User: The target is the ribosome assembly RNA-binding protein YhbY from Eubacteriales.

Target sequence: MLNSKQRAYLMKMASSISPIFQIGKSSLTSEIIEAVDAALEKRELIKISVLKNCADDPKELSEMIAERTRSQVVQVIGKKIVLFRVSKKKPVIELPKT

Starting nanobody, numbered sequentially along the chain: QVQLQESGGGLVQPGGSLRLSCAASGSVSSIWTMGWYRQAPGKQREQVATIYSVGIINYADSVKGRFTISRDNAKNTVYLQMNSLKPEDTAVYYCNAKTEISRYNLESSWGQGTQVTVSS

The two are predicted to dock like this:
Amino acid sequence: MLNSKQRAYLMKMASSISPIFQIGKSSLTSEIIEAVDAALEKRELIKISVLKNCADDPKELSEMIAERTRSQVVQVIGKKIVLFRVSKKKPVIELPKT
Amino acid sequence: QVQLQESGGGLVQPGGSLRLSCAASGSVSSIWTMGWYRQAPGKQREQVATIYSVGIINYADSVKGRFTISRDNAKNTVYLQMNSLKPEDTAVYYCNAKTEISRYNLESSWGQGTQVTVSS
């Protein structure tokens, strides 16, 4: 579980990263969840955009994705979702200590 | 950098078909997505179809079931098969490629666009 200091650190990092997936009307599929899981393992910190044709609420989507991928929601701003999960194989992001 | 060359636009009657092509050259190994966007006069550019390097495909609702995006990896080319065309599909169609420029960031490259006109 991220504390507020760790969350703020990740939010600052995320301000300059590009969305790598877009979620549209089809919303969440098993294929998208698998791709997000692999991207989290590779990158640890990812940004997803929610397209305007998606009827689902971005905050609710973020919670469903985080549950399915066992990741943490760092931020939801407008139609952007930021997720974090420490890589099992090659962790790179060093979170600030409490 | 990636360069994109589009082809296949034209004038067609309602209900007709067209196939667009977009060939990528240059730094093609870093491509994360390729796809098609369109812009009608007085409207914002909108996503039409996107194919990710991992094989995921997204379509706009207005074209789902009528348009098919496909990819030939050997030629670094994406195709948009447009069937059952309607007057509202009239637009300039732009090819887009997003390439990885760092661990976290993508850069967009755009083609010059190809006009698709659907009218009787």
């Amino acid at each position: 579980m991220l504390n507020s200091k760790q969350r703020a650190y990740l939010m600052k990092m995320a301000s300059s990263i590009s969305p790598i997936f877009q979620i549209g009307k089809s919303s969440l599929t098993s294929e998208i969840i698998e791709a997000v899981d692999a991207a989290l393992e590779k990158r640890e910190l990812i940004k997803i955009s929610v397209l305007k044709n998606c009827a689902d609420d971005p905050k609710e989507l973020s919670e469903m994705i985080a549950e399915r991928t066992r990741s943490q929601v760092v931020q939801v701003i407008g139609k952007k979702i930021v997720l974090f999960r420490v890589s099992k194989k090659k962790p790179v992001i060093e979170l600030p200590k409490t | 950098q990636v360069q994109l060359q589009e082809s296949g636009g034209g004038l067609v009657q309602p209900g007709g078909s067209l196939r667009l092509s977009c060939a990528a050259s240059g730094s093609v190994s870093s491509i994360w997505t390729m796809g098609w966007y369109r812009q009608a006069p007085g409207k914002q550019r909108e996503q039409v179809a996107t194919i990710y390097s991992v094989g995921i495909i997204n379509y706009a609702d207005s074209v789902k079931g009528r348009f098919t995006i496909s990819r030939d990896n050997a030629k670094n080319t994406v195709y948009l098969q447009m069937n059952s065309l309607k007057p509202e599909d009239t637009a300039v169609y732009y090819c887009n490629a997003k390439t990885e420029i760092s661990r976290y960031n993508l850069e967009s490259s755009w083609g010059q666009g190809t006009q698709v006109t659907v009218s009787s």

Every structure and outcome here is a computed prediction, and none comes from measurement.

What does R103P do in the binder's CDR3?

Advisor: R103P is predicted to impair binding. Proline removes a positive charge and restricts the loop's backbone, but neither this design nor the starting one has a reliable pose, so contacts cannot explain the result.

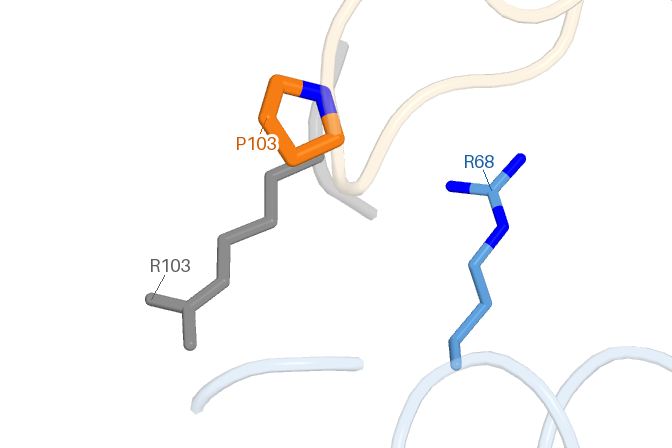
R103P near target Arg68, with the old binder overlaid on the new pose, the old side chain gray, the new one orange and target residues blue. These views use one predicted model apiece and draw its polar contacts as dashes; the text follows the consensus of the predictions, so the two can differ.

User: And N58R, in CDR2?

Advisor: N58R is also predicted to impair binding. A short, neutral amide becomes a long, charged side chain. The binder's placement remains uncertain, leaving the cause open, and the starting sequence is still the best design so far.

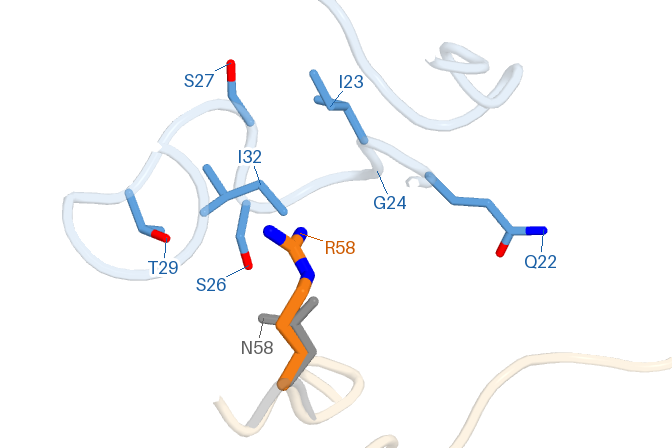
N58R among target Gln22, Ile23, Gly24, Ser26, Ser27, Thr29 and Ile32, with the old binder overlaid on the new pose.

User: What about K98N, in CDR3?

Advisor: K98N is predicted to improve binding greatly, and it is carried forward. The binder now settles into a defined pose, although Asn98 makes no consistent contact with the target. The effect may be indirect, with the shorter, uncharged side chain letting CDR3 take a more suitable shape.

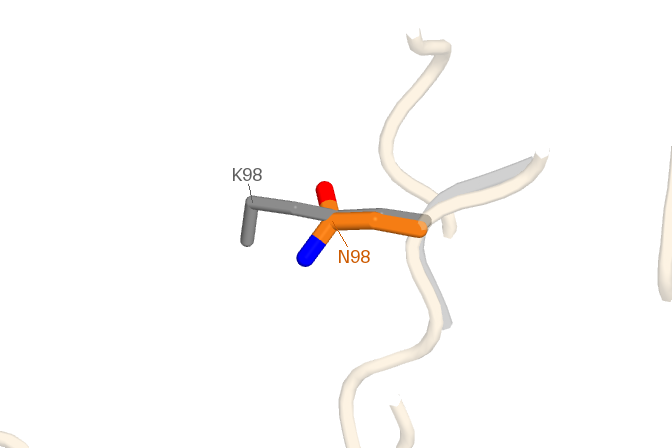
K98N, with no target residue close enough to be drawn.

User: With Asn98 in place, what does Y104P do?

Advisor: Y104P is predicted to impair binding severely. In the best design so far, Tyr104 of CDR3 lies against target Met13, Ile17, Arg43 and Leu45. It also hydrogen-bonds to the backbone of Arg43 and pairs backbone to backbone with Ser18. With proline, no dependable pose remains. Proline lacks both the aromatic ring and a backbone NH, and either loss could matter.

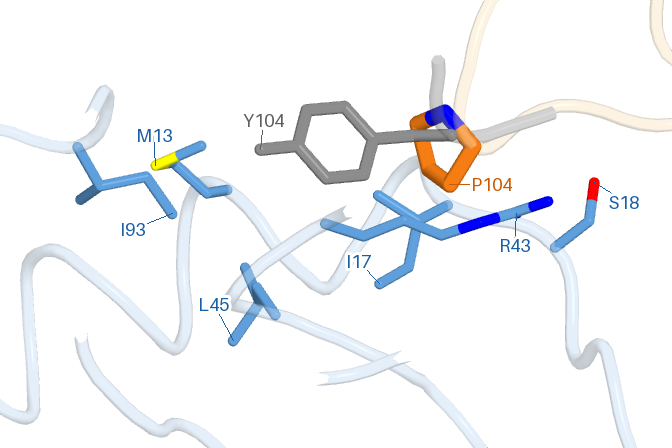
Y104P overlaid on the earlier design's pose, with target Met13, Ile17, Ser18, Arg43, Leu45 and Ile93.

User: How does Y104N compare with the best design so far?

Advisor: Y104N is predicted to impair binding sharply too, and the pose again becomes uncertain. Asparagine has an ordinary backbone, so proline's rigidity cannot be the whole story here. A small amide probably cannot cover the largely nonpolar patch that the tyrosine occupies.

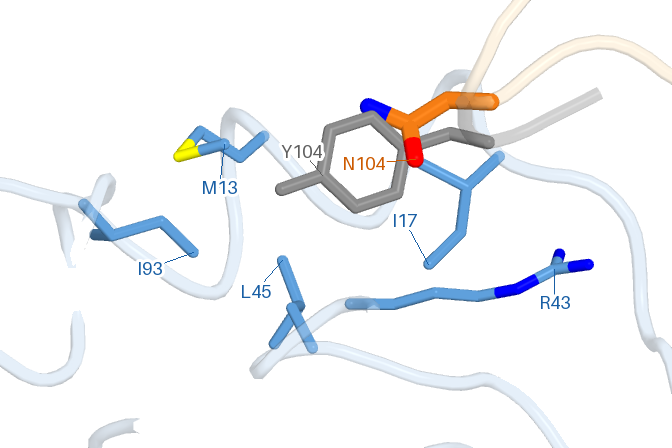
Y104N overlaid on the earlier design's pose, with target Met13, Ile17, Arg43, Leu45 and Ile93.

User: Further along CDR3, what happens with L106E?

Advisor: L106E is predicted to impair binding greatly. Leu106 rests against Ser18 and Ile20 in a target loop, and its backbone hydrogen-bonds to Ser18. The glutamate design has no reliable pose, plausibly because a carboxylate is costly to shield from water beside a hydrophobic isoleucine.

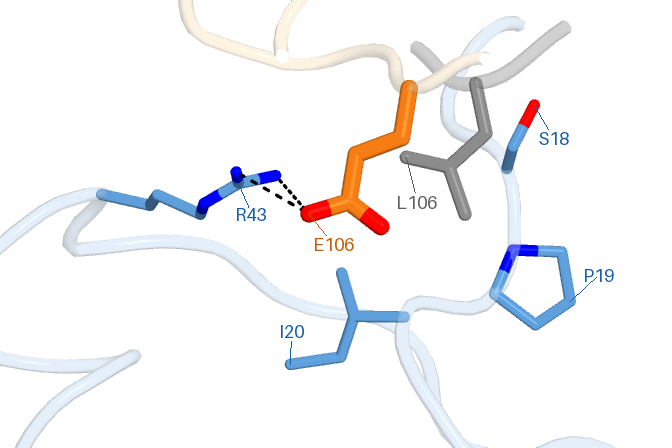
L106E beside target Ser18, Pro19, Ile20 and Arg43.

User: What does Y52S do in CDR2?

Advisor: Y52S is predicted to impair binding by a wide margin. Tyr52 meets a target strand, leaning on Phe21 and hydrogen-bonding to the backbone of Gln22. With serine, the binder's placement is no longer clear. Serine keeps a hydroxyl, but it has no ring and is probably too short to reach the same partner.

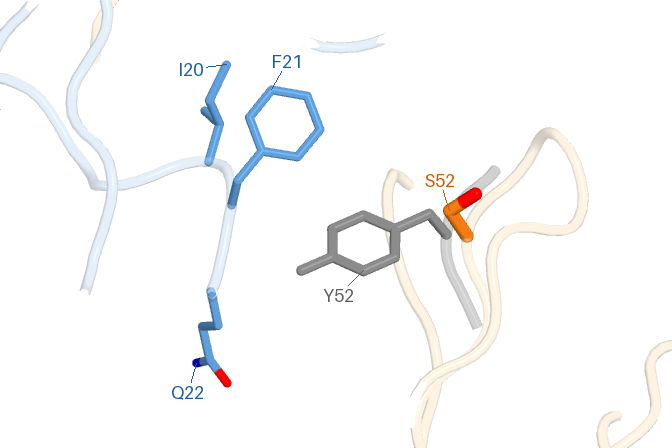
Y52S overlaid on the earlier design's pose, with target Ile20, Phe21 and Gln22.

User: And I56A, in the same loop?

Advisor: I56A is predicted to improve binding. Like the isoleucine, Ala56 sits against Glu31 and Ile32 on a target helix, and binder Tyr52 now reaches Ile32 as well. The smaller side chain may let CDR2 settle closer to the helix. The best design so far becomes K98N/I56A.

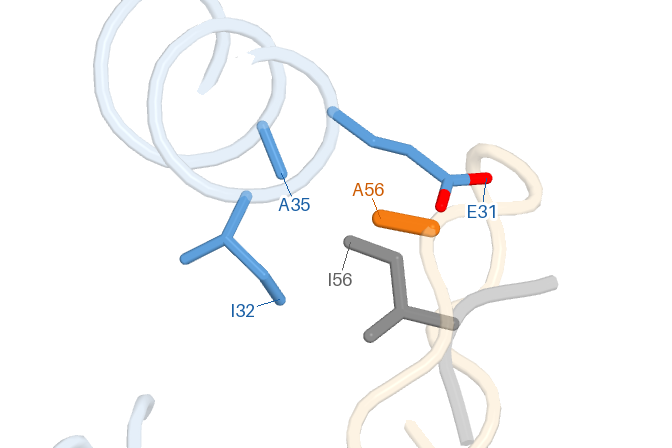
I56A beside target Glu31, Ile32 and Ala35.

User: What if that alanine is changed, with A56S?

Advisor: A56S is predicted to impair binding substantially. Ser56 still touches target Glu31 and gains a hydrogen bond to its backbone, but it loses Ile32. Elsewhere, binder Tyr104 loses contact with target Met13. A small nonpolar group seems to suit this spot, and the new hydrogen bond apparently does not make up for the lost packing.

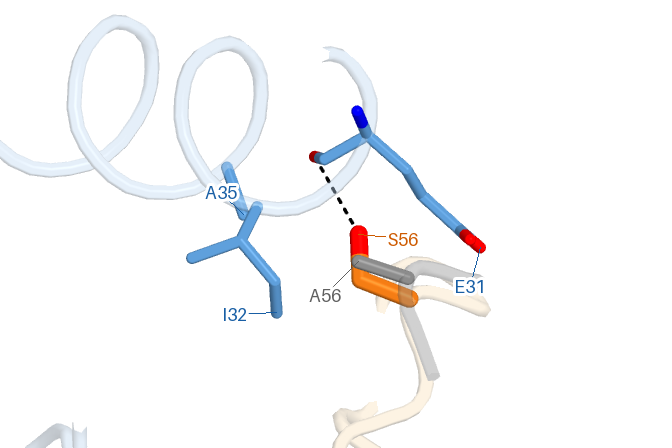
A56S beside target Glu31, Ile32 and Ala35.

User: Back at binder position 52, how does Y52F fare?

Advisor: Y52F is predicted to impair binding heavily. Phenylalanine keeps the contacts with target Phe21 and Ile32, but the hydrogen bond to the Gln22 backbone goes with the hydroxyl. Taken with the serine design, this suggests that the position needs a hydroxyl held out at the end of a ring.

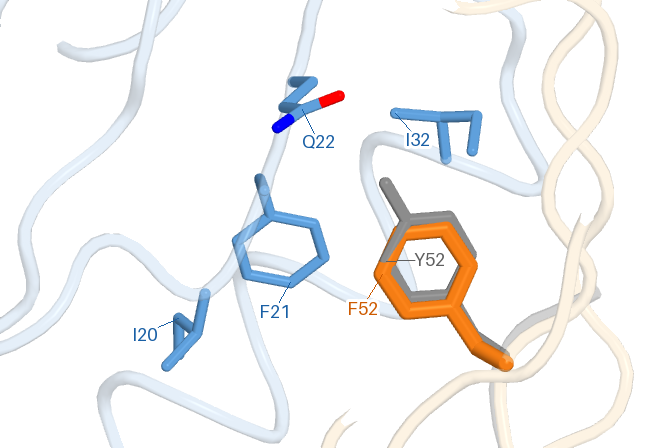
Y52F beside target Ile20, Phe21, Gln22 and Ile32.

User: What does V54T do, also in CDR2?

Advisor: V54T is predicted to improve binding. Valine and threonine have similar shapes, and both rest on Ala35 of the target helix, so the contacts do not explain the gain. A hydroxyl may be more comfortable than a methyl if the site is partly exposed to water. The best design so far is now K98N/I56A/V54T.

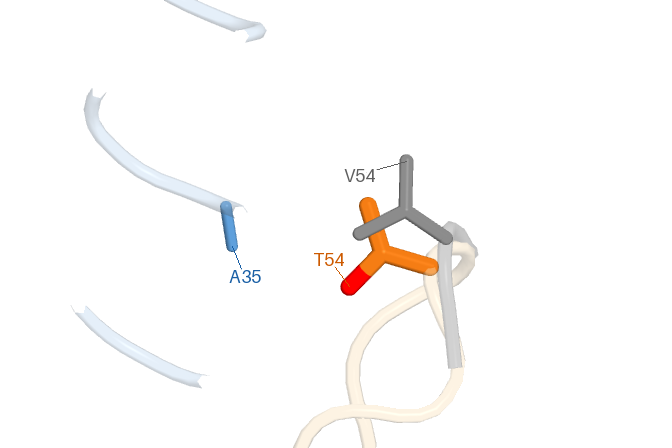
V54T beside target Ala35.

User: And T54S from there?

Advisor: T54S is predicted to leave binding essentially unchanged. Without threonine's methyl group, Ser54 only grazes target Ala35, which suggests that close packing matters little here. A small polar side chain seems sufficient, and Thr54 stays.

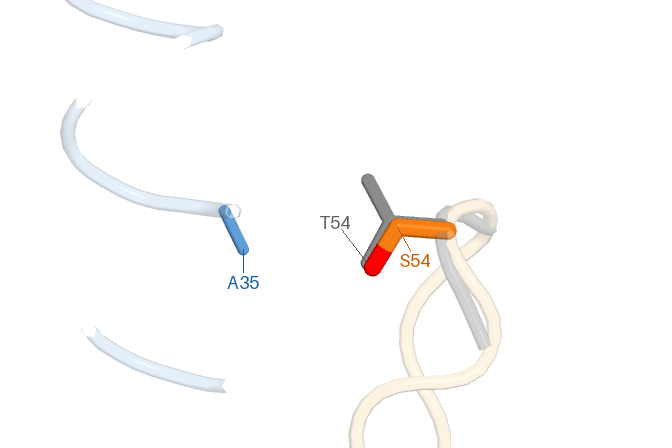
T54S beside target Ala35.

User: Returning to CDR3, what about Y104D?

Advisor: Y104D is predicted to impair binding greatly. Asp104 keeps the contact with target Ile17 and the backbone pairing with Ser18, but loses Met13 and both the packing and the hydrogen bond with Arg43. Binder Asn105 also loses its hydrogen bond to the Ser18 backbone. All three replacements at this position point to a need for tyrosine's size and reach, which a negative charge near Arg43 does not supply.

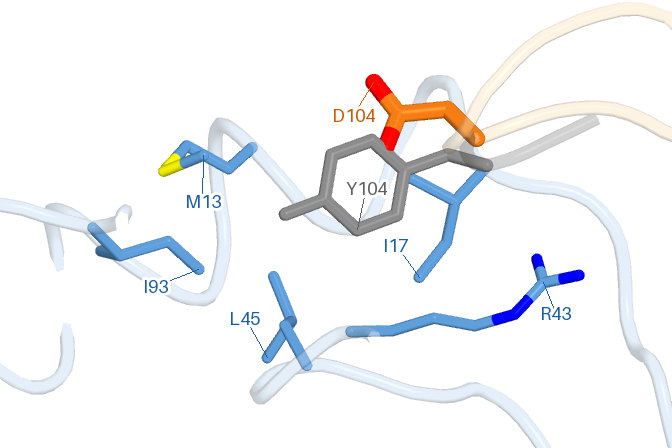
Y104D among target Met13, Ile17, Arg43, Leu45 and Ile93.

User: How does L106S turn out?

Advisor: L106S is predicted to impair binding markedly. Ser106 merely brushes target Ser18 and Pro19, giving up leucine's contact with Ile20 and its backbone hydrogen bond to Ser18. Binder Asn105 loses its bond to the Ser18 backbone too. Binder Arg103 gains contacts with target Arg43 and Val92, including a hydrogen bond to the Arg43 backbone, but these do not compensate. Since both neutral serine and charged glutamate fare poorly, leucine's hydrophobic bulk is probably what holds this stretch in place.

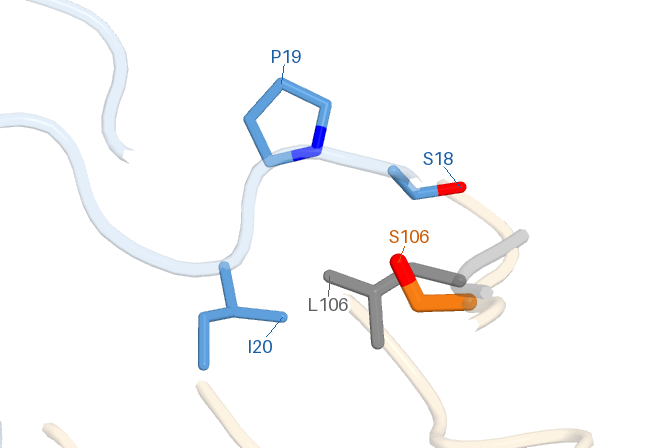
L106S beside target Ser18, Pro19 and Ile20.

User: What about W32Y, in CDR1?

Advisor: W32Y is predicted to impair binding. Trp32 lies against target Ile20 and Phe21 and hydrogen-bonds to the Ile20 backbone, whereas tyrosine retains only the packing against Ile20. Tryptophan's broader double ring and its NH donor appear to fit this site in a way that tyrosine cannot copy.

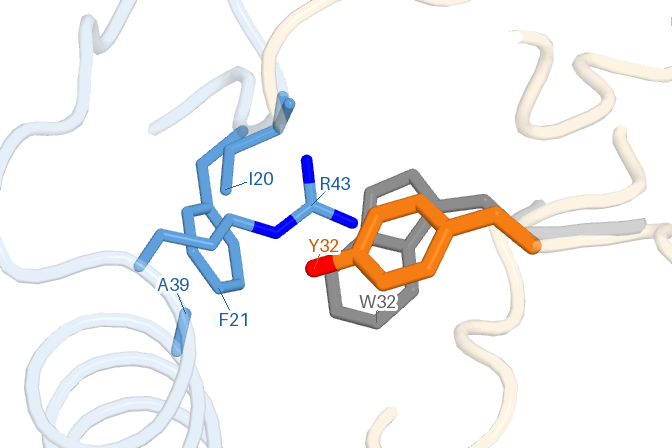
W32Y among target Ile20, Phe21, Ala39 and Arg43.

User: And R103E, in CDR3?

Advisor: R103E is predicted to impair binding. Arg103 hydrogen-bonds to the backbone of target Lys42, at the end of a helix. Glu103 loses that bond and forms one from its own backbone to Arg43, while binder Asn105 loses its bond to the Ser18 backbone. An acid might seem suited to two basic neighbors, but no salt bridge forms. Arginine's long reach as a donor may be more useful, which would also fit the proline result.

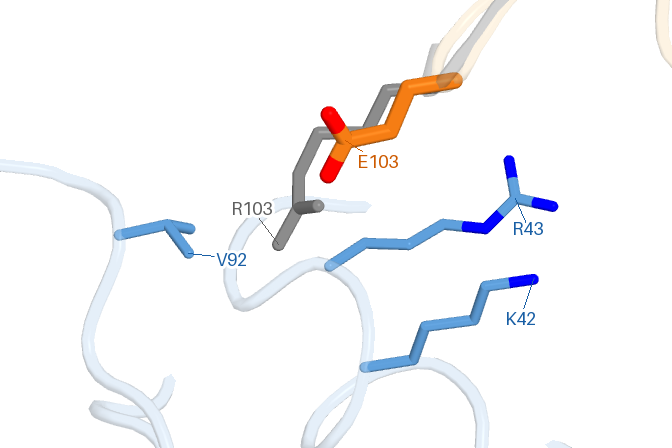
R103E beside target Lys42, Arg43 and Val92.

User: Which design is best overall?

Advisor: K98N/I56A/V54T is the best. It is predicted to improve binding greatly over the starting nanobody and has a confidently modelled interface, with K98N providing the largest step.

Its sequence is: QVQLQESGGGLVQPGGSLRLSCAASGSVSSIWTMGWYRQAPGKQREQVATIYSTGAINYADSVKGRFTISRDNAKNTVYLQMNSLKPEDTAVYYCNANTEISRYNLESSWGQGTQVTVSS

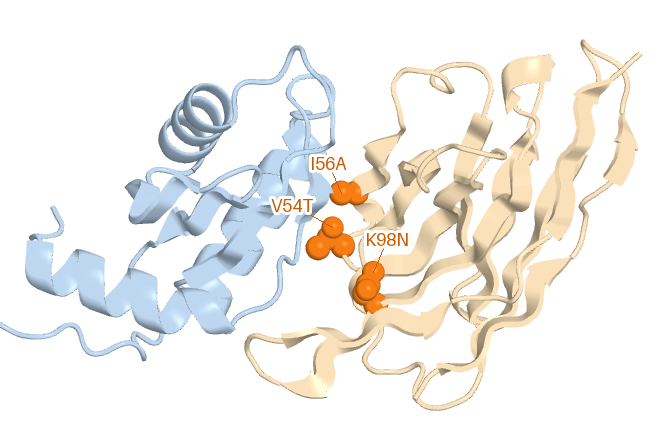
The whole final complex, with the target pale blue, the binder pale orange and the side chains that differ from the start as orange spheres.

User: What does this target want from a binder?

Advisor: The predictions favor large side chains that combine packing with hydrogen bonds to the target's backbone. Binder Tyr104 covers target Met13, Ile17 and Arg43 and bonds to Ser18 and Arg43. Binder Tyr52 lies against Phe21 and Ile32 and bonds to Gln22, while binder Trp32 covers Ile20 and Phe21 and bonds to Ile20. Next to target Ser18 and Ile20, binder position 106 is best served by hydrophobic leucine.

Facing the target helix that carries Glu31, Ile32 and Ala35, small residues are favored: alanine at binder position 56, and threonine or serine at 54. In CDR3, asparagine is preferred to lysine at 98, probably for an indirect reason, and arginine is preferred at 103.

Polar contacts complete the modelled interface. Binder Glu100 forms salt bridges with target Lys42 and Arg43, and binder Asn105 bonds to Ser18. Binder Asn58 bonds to target Gln22 and Ser27, while framework Asp61 and Lys64 bond to Ser26. Of these binder residues only Asn58 is varied, and only before a clear pose exists, so their individual importance is uncertain.

The predictions argue against small or polar replacements at binder positions 104 and 106, removing the ring or hydroxyl at 52, and tyrosine at 32. They also disfavor serine or bulky isoleucine at 56, arginine at 58, and proline or glutamate at 103.